Client: The target is an anti-sigma factor antagonist from Pseudonocardiaceae.

Its sequence is: MSELDAAAVVTVGSDVVRGVPVLRVAGEIDTNVADEVRRALLPWLDGLRGPGVLDLTGVRFMASTGLSLLIEAARRRPAKLVLATAQRGVLRPLQLTGMSALLPTHPTVDLAVDAQLGAALAGMPSTA

The starting antibody Fv is: VH: EVQLVQSGAEVKKPGESLKISCKGSGYTFTDFEIGWVRQMPGKGLEWMGDIFPLFSYIYYSEKFKVQVTISADKSISTAYLQWSSLKASDTAMYYCARIDPEYSDGIDYWGQGTLVTVSS VL: DIVMTQTPLSLSVTPGQPASISCRSSQSVLGPNGYTDLHWYLQKPGQSPQLLIYEVSNRFEGVPDRFSGSGSGTDFTLKISRVEAEDVGVYYCMQSHQPPLTFGQGTKVEIK

Structure prediction before any mutation:
């Protein structure tokens, strides 16, 4: 499959990086494809047994339906998910809604995985 | 097709108020920031400020923040630029512009412009 | 504010000959995602500006391949390989790296 096919639609794929589940999304998350992303994201999220990473480094633009999906994900599995992205089209909506605290972001997948591994090693100060 | 359609030319006197409009169509209006650009006669382009309609979040450049008001009405996909008291120095062409994160917050579409003439 | 400086401010070109316009930013406009926040616009006589080149070197849809952009750091160049009558107008570079968005002074291109 060529990179040209990926550029025409959003792509979603799962991976594991240093033992941490990673869901990779690339392309635009516009209104037309938000449901496709949702159909991949929510089952993956529900299947997490520990911390996970949503890789949005390949997403340059995200419509309000994509933002709603991220908010839904954060509320569905609190403190389970962090984002990997340096894209302003994802970061700015999250900042303006105040969701950055509930859905922490890191510039790269490796840094996001480091954060999830570091939190586990430090005995994450959850009062549960 | 994405279009930004602005209100028509205005001829005003100093001290009068004015509100000009920019209607977006062919896309989801609330998903994109809309900016305003001034071009004084024979001069270059100056960014005045912008609004993110979904959040009603407004940025003003320092030069313009006490001079104008930027607003939007999401229900009719329209952004506004407004003066409470025009000065002759406000005579210029005013463009609205769509900011697109896919192009690193470059402007991908411009309105046709609204000429504002303020003379005694 | 990031200052954008264009040279030359005016350019008179024989039809079919190349043209080159420089733009210098007062600081780096490289974004954290690895894209450079430098764009070029053309304002033809009596028209609104239109996007020509985004992110240094990418032609916007419908822009002829005689237009090319290049550069890195703080120095950027727009080239027209063969100037045509329809290319007359004022060319602006613009940075979107940090607010306020700022334009160069413009370069007026004319046919002689």
């Amino acid at each position: 499959m060529s990179e040209l096919d990926a550029a025409a639609v959003v792509t979603v794929g799962s991976d594991v990086v240093r033992g941490v589940p990673v869901l990779r999304v690339a392309g635009e998350i516009d209104t037309n494809v938000a449901d496709e992303v949702r159909r991949a994201l929510l089952p993956w999220l529900d299947g997490l047994r520990g911390p996970g990473v949503l890789d949005l480094t390949g997403v340059r633009f995200m419509a309000s339906t994509g933002l709603s999906l991220l908010i839904e994900a954060a509320r569905r599995r609190p403190a389970k998910l962090v984002l990997a992205t340096a894209q302003r089209g994802v970061l700015r909506p999250l900042q303006l809604t105040g969701m950055s605290a509930l859905l922490p972001t890191h510039p790269t997948v490796d840094l996001a995985v480091d954060a999830q591994l570091g939190a586990a090693l430090a005995g994450m100060p959850s009062t549960a | 097709e994405v279009q930004l359609v602005q209100s028509g030319a205005e001829v005003k006197k100093p001290g009068e108020s004015l509100k000009i409009s920019c209607k977006g169509s062919g896309y989801t209006f609330t998903d994109f920031e809309i900016g305003w650009v001034r071009q004084m006669p024979g001069k270059g382009l100056e960014w005045m400020g912008d609004i993110f309609p979904l959040f009603s979040y407004i940025y003003y450049s320092e030069k313009f923040k006490v001079q104008v008001t930027i607003s939007a009405d999401k229900s009719i996909s329209t952004a506004y630029l407004q003066w409470s008291s025009l000065k002759a120095s406000d005579t210029a062409m005013y463009y609205c512009a769509r900011i697109d994160p896919e192009y690193s917050d470059g402007i991908d579409y411009w309105g046709q412009g609204t000429l504002v003439t303020v003379s005694s | 504010d990031i200052v954008m400086t264009q040279t030359p401010l005016s350019l008179s070109v024989t039809p079919g000959q190349p043209a080159s316009i420089s733009c210098r930013s007062s600081q780096s406009v490289l974004g954290p995602n690895g894209y450079t926040d430098l764009h070029w616009y053309l304002q033809k006589p009596g028209q609104s500006p239109q996007l020509l080149i985004y992110e240094v070197s990418n032609r916007f849809e419908g822009v002829p391949d005689r237009f090319s952009g290049s550069g890195s750091g703080t120095d950027f160049t727009l080239k027209i390989s063969r100037v045509e009558a329809e290319d007359v107008g004022v060319y602006y570079c613009m940075q979107s790296h940090q607010p306020p968005l700022t334009f160069g002074q413009g370069t007026k291109v004319e046919i002689k």

Consultant: Every structure and binding outcome here comes from a computational prediction, not from a laboratory measurement.

Client: With residues numbered sequentially along each chain, what does light His97 to Trp do?

Consultant: It makes a far poorer predicted binder than the start. This CDR-L3 histidine has no steady contact with the target, and with tryptophan the antibody cannot be placed reliably. The larger ring may disturb its loop, but no lost contact explains the result. The start remains the incumbent.

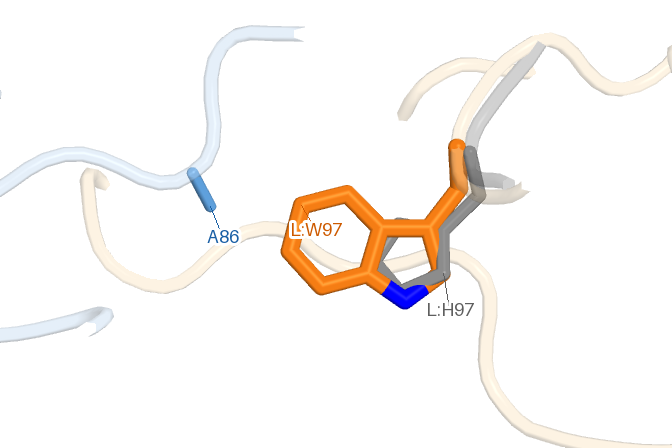
Light His97 to Trp near target Ala86, with the old side chain gray, the new one orange and target residues blue. In every panel, a dashed line is a polar contact in that particular model; the text follows the consensus of the predictions, so the two can differ.

Client: What about heavy Ser104 to Gly?

Consultant: That variant ranks far worse. In CDR-H3, the serine hydrogen-bonds to target Arg60 and makes a backbone hydrogen bond with target Arg88. The glycine version has no dependable pose, perhaps because it gives up the hydroxyl and loosens the loop.

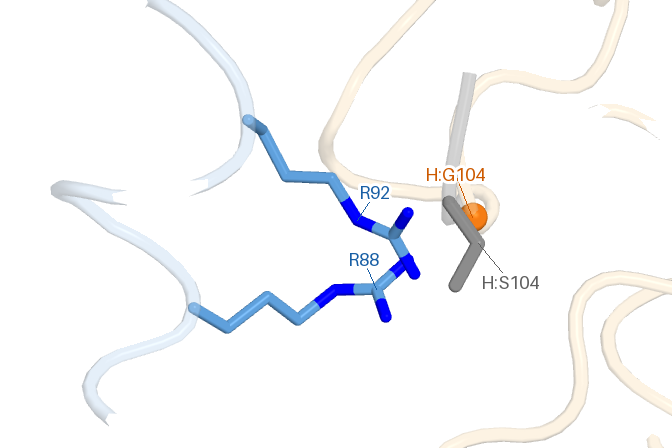
Heavy Ser104 to Gly, with target Arg88 and Arg92.

Client: And heavy Tyr57 to Asn?

Consultant: A large predicted loss. The CDR-H2 tyrosine rests against target Arg92 and Leu96, whereas the asparagine complex is too uncertain to read. A short polar side chain probably cannot cover the surface that the ring does.

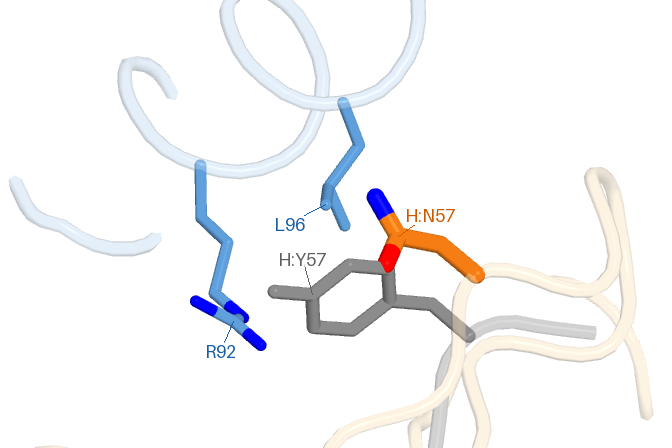
Heavy Tyr57 to Asn, with target Arg92 and Leu96.

Client: How does heavy Pro101 to Val fare?

Consultant: It ranks much worse. This CDR-H3 proline lies against target Phe61 and Gly89, and no clear binding arrangement emerges with valine. Both are nonpolar, so what matters may be proline's compact shape and its restraint on the backbone.

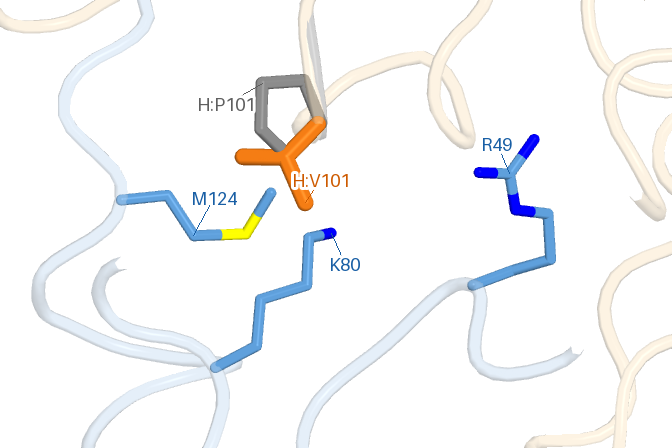
Heavy Pro101 to Val, with the old binder overlaid on the new pose and target Arg49, Lys80 and Met124 drawn.

Client: What happens with light Glu55 to Tyr?

Consultant: The variant is a much poorer predicted binder. The CDR-L2 glutamate forms a salt bridge with target Arg60. Tyrosine has no negative charge to offer that arginine, which may be why the docking becomes uncertain.

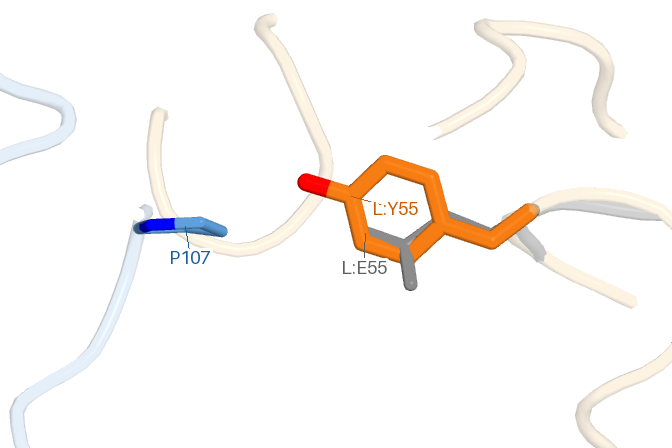
Light Glu55 to Tyr, with the old binder overlaid on the new pose and target Pro107 drawn.

Client: And light Asp37 to Ile?

Consultant: The predicted loss is large. From CDR-L1, the aspartate pairs with the positive charge of target Arg88. Isoleucine yields no trustworthy complex, plausibly because it puts hydrocarbon where the arginine had a charged partner.

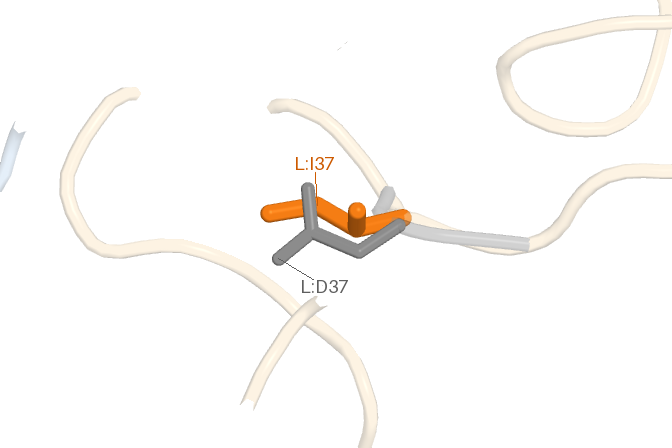
Light Asp37 to Ile, with no target residue close enough to draw.

Client: What does heavy Ser104 to Tyr give?

Consultant: A far poorer predicted binder. The serine's links to target Arg60 and Arg88 give way to an unresolved pose. Tyrosine keeps a hydroxyl but carries it on a long, bulky ring, so this position seems to need small size as well as polarity.

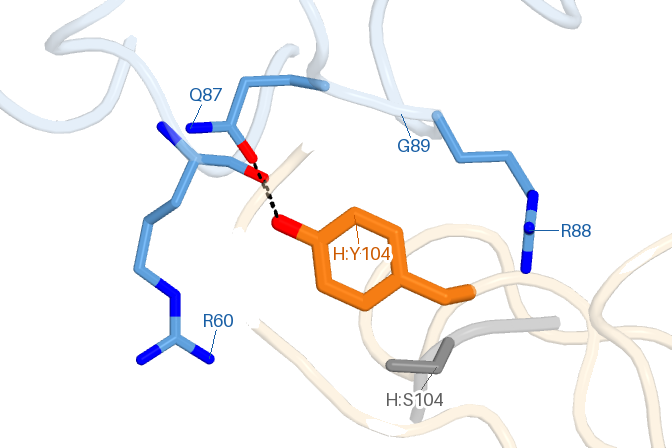
Heavy Ser104 to Tyr, with target Arg60, Gln87, Arg88 and Gly89.

Client: How about heavy Phe55 to Ile?

Consultant: It ranks far worse. The CDR-H2 phenylalanine covers a largely nonpolar patch on the target's helices, made of Leu67, Pro93, Leu96 and Thr97. With isoleucine the antibody's placement is doubtful. Although hydrophobic, the smaller side chain probably cannot span that patch.

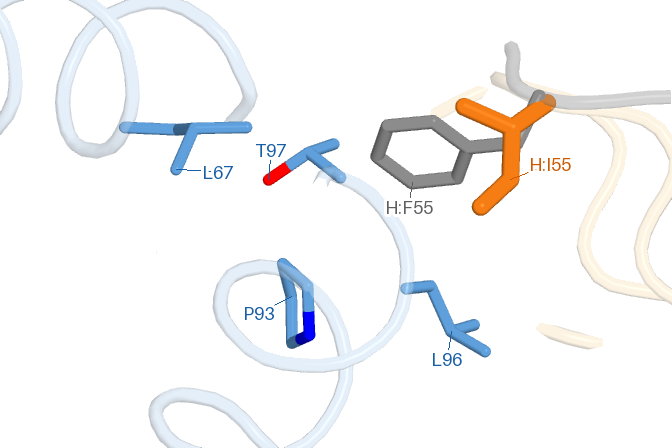
Heavy Phe55 to Ile, with target Leu67, Pro93, Leu96 and Thr97.

Client: And heavy Asp31 to Gln?

Consultant: That swap brings a large predicted loss, so the start is still the incumbent. The CDR-H1 aspartate touches target Ala63 and hydrogen-bonds to the backbone of target Ser64. No reliable contacts can be assigned to glutamine, which is longer and neutral and may fit that backbone bond poorly.

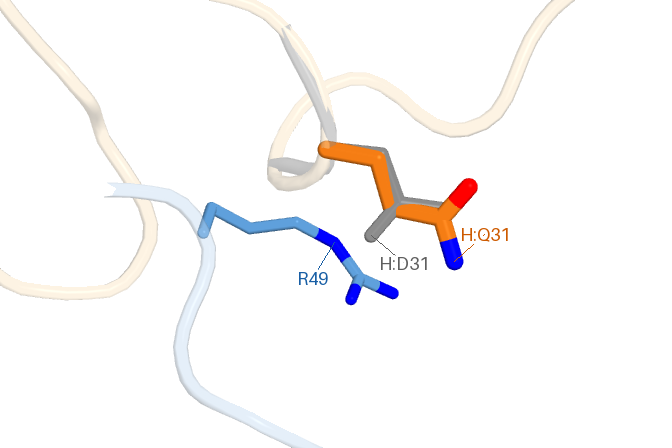
Heavy Asp31 to Gln, with the old binder overlaid on the new pose and target Arg49 drawn.

Client: What about heavy Glu102 to Arg?

Consultant: It is a far better predicted binder and becomes the incumbent. The CDR-H3 glutamate sits close to target Glu28, putting two negative charges together. Arginine instead forms a salt bridge with Glu28, packs against it and target Phe61, and keeps the backbone hydrogen bond to target Arg60. Heavy Pro101 loses its contact with Phe61, but turning repulsion into attraction apparently outweighs that.

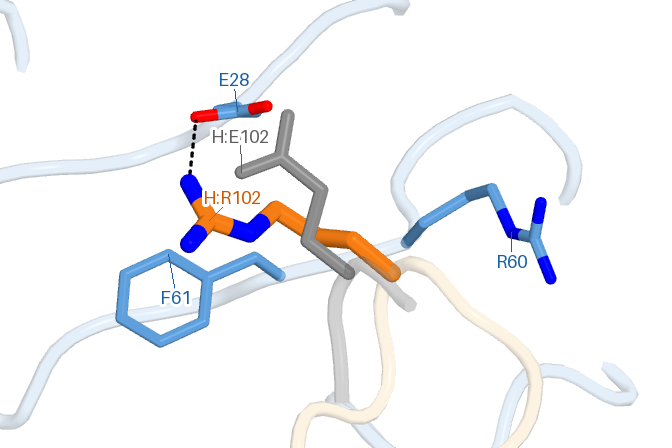
Heavy Glu102 to Arg, with target Glu28, Arg60 and Phe61.

Client: On this incumbent, what does heavy Ser104 to Tyr do?

Consultant: It again ranks far worse, and serine stays. The serine still bonds to target Arg60 and Arg88, while tyrosine leaves the complex without a credible pose. The new salt bridge nearby does not appear to compensate for a bulky residue here.

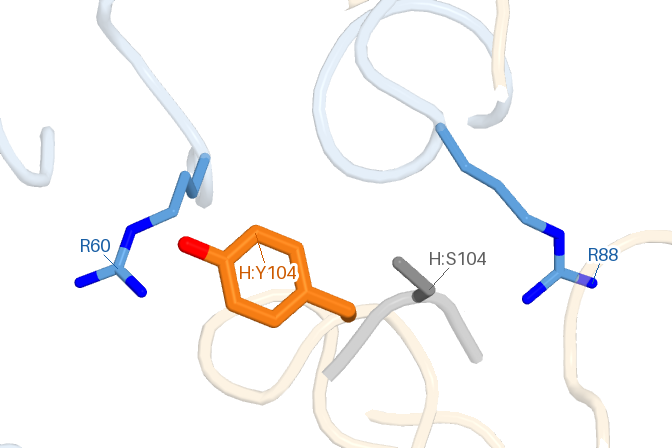
Heavy Ser104 to Tyr, with target Arg60 and Arg88.

Client: How does light Leu101 to Tyr fare?

Consultant: It gives a predicted gain and is carried forward. The CDR-L3 leucine makes no consistent target contact, and tyrosine only grazes target Arg88. Heavy Pro101 also picks up packing against that arginine. The ring may help shape the pocket around Arg88, though so light a touch does not settle the cause.

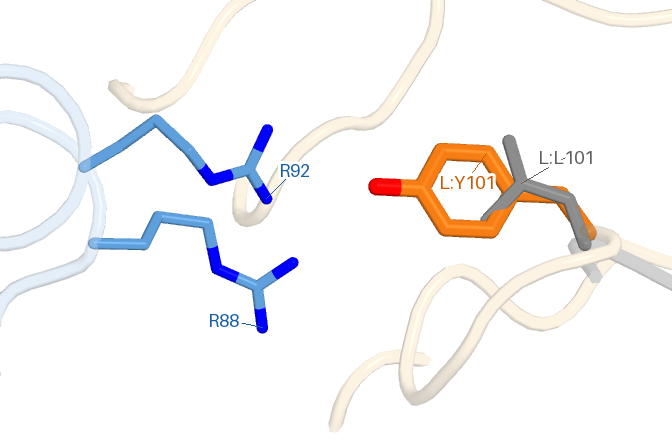
Light Leu101 to Tyr, with target Arg88 and Arg92.

Client: With both swaps in place, what about heavy Phe55 to Ile?

Consultant: The variant is a poorer predicted binder, so phenylalanine stays. Isoleucine holds on to target Leu96 and Thr97 but no longer reaches Leu67 or Pro93. Elsewhere, heavy Leu54 gains contact with target Ser64, while packing is lost between heavy Phe52 and target Arg92 and between heavy Arg102 and target Arg60. The drop is milder than on the starting design, perhaps because the rest of the interface now holds the pose.

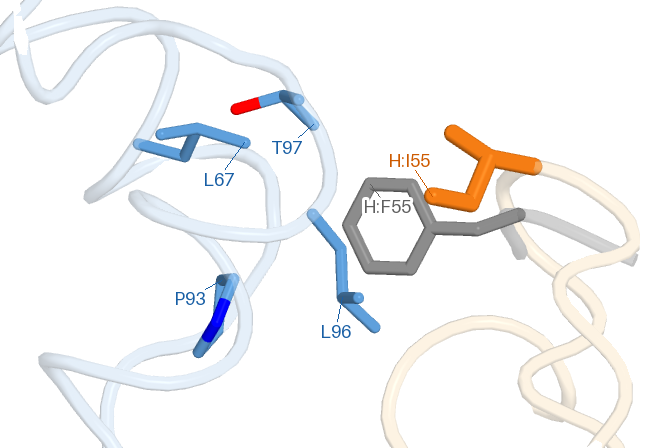
Heavy Phe55 to Ile, with target Leu67, Pro93, Leu96 and Thr97.

Client: And heavy Tyr57 to Phe?

Consultant: It ranks about the same, and the incumbent keeps its tyrosine. In this design the tyrosine leans on target Leu96, while phenylalanine touches both Leu96 and Arg92. Taken with the asparagine variant, this suggests that the ring matters and the hydroxyl is dispensable.

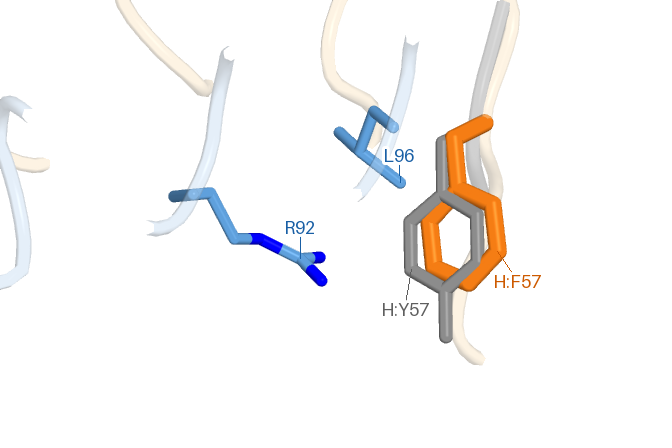
Heavy Tyr57 to Phe, with target Arg92 and Leu96.

Client: What does heavy Asp108 to Ala do?

Consultant: It ranks better and becomes the incumbent. Neither residue at this CDR-H3 position steadily touches the target, and the only contact change is that heavy Arg102 stops packing against target Arg60. The contacts do not explain the gain, though an effect on loop shape or charge is possible.

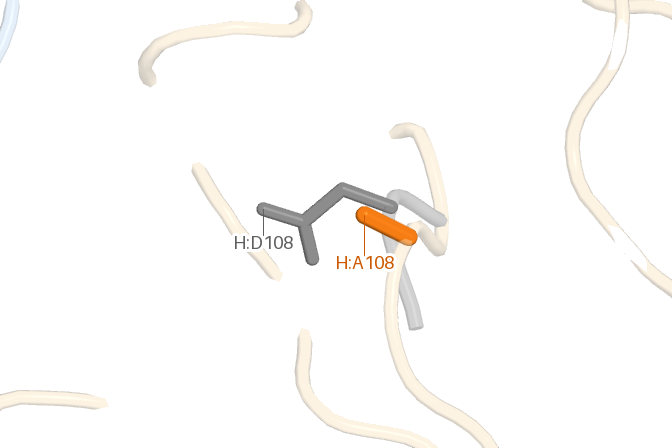
Heavy Asp108 to Ala, with no target residue close enough to draw.

Client: Which design is best overall?

Consultant: The one combining heavy Glu102 to Arg, light Leu101 to Tyr and heavy Asp108 to Ala. It is a far better predicted binder than the start, and its interface is modelled with confidence.

Its sequence is: VH: EVQLVQSGAEVKKPGESLKISCKGSGYTFTDFEIGWVRQMPGKGLEWMGDIFPLFSYIYYSEKFKVQVTISADKSISTAYLQWSSLKASDTAMYYCARIDPRYSDGIAYWGQGTLVTVSS VL: DIVMTQTPLSLSVTPGQPASISCRSSQSVLGPNGYTDLHWYLQKPGQSPQLLIYEVSNRFEGVPDRFSGSGSGTDFTLKISRVEAEDVGVYYCMQSHQPPYTFGQGTKVEIK

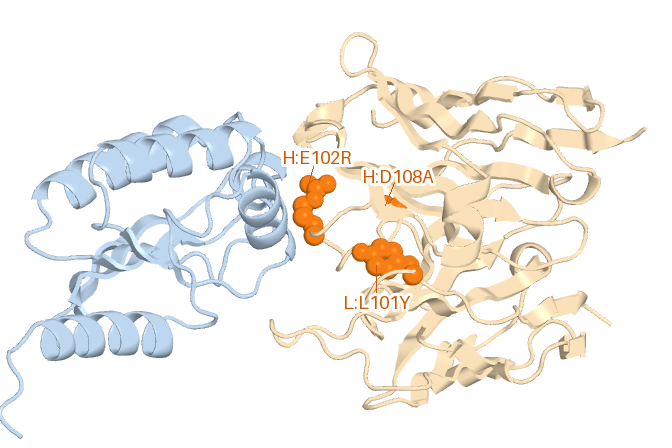
The whole final complex, with the target pale blue, the binder pale orange and the side chains that differ from the start as orange spheres.

Client: So what does this target want from a binder?

Consultant: The predictions favor matching its charges site by site. Target Arg60 and Arg88 call for acids at light 55 and light 37 respectively, whereas target Glu28 favors arginine at heavy 102. Heavy Glu33 and Asp105 also form salt bridges to target arginines, although no variant tests them.

For packing, they favor phenylalanine at heavy 55 across the nonpolar helical patch, and either tyrosine or phenylalanine at heavy 57 against target Leu96. Compact residues suit the other tested contacts: aspartate at heavy 31, proline at heavy 101 and serine at heavy 104. Tyrosine at light 101 and alanine at heavy 108 help for less certain reasons.

The predictions argue against placing an acid beside target Glu28, taking the acidic partners from the target's arginines, or trading the CDR-H2 rings for smaller side chains. They also disfavor glutamine at heavy 31, valine at heavy 101, glycine or tyrosine at heavy 104, and tryptophan at light 97.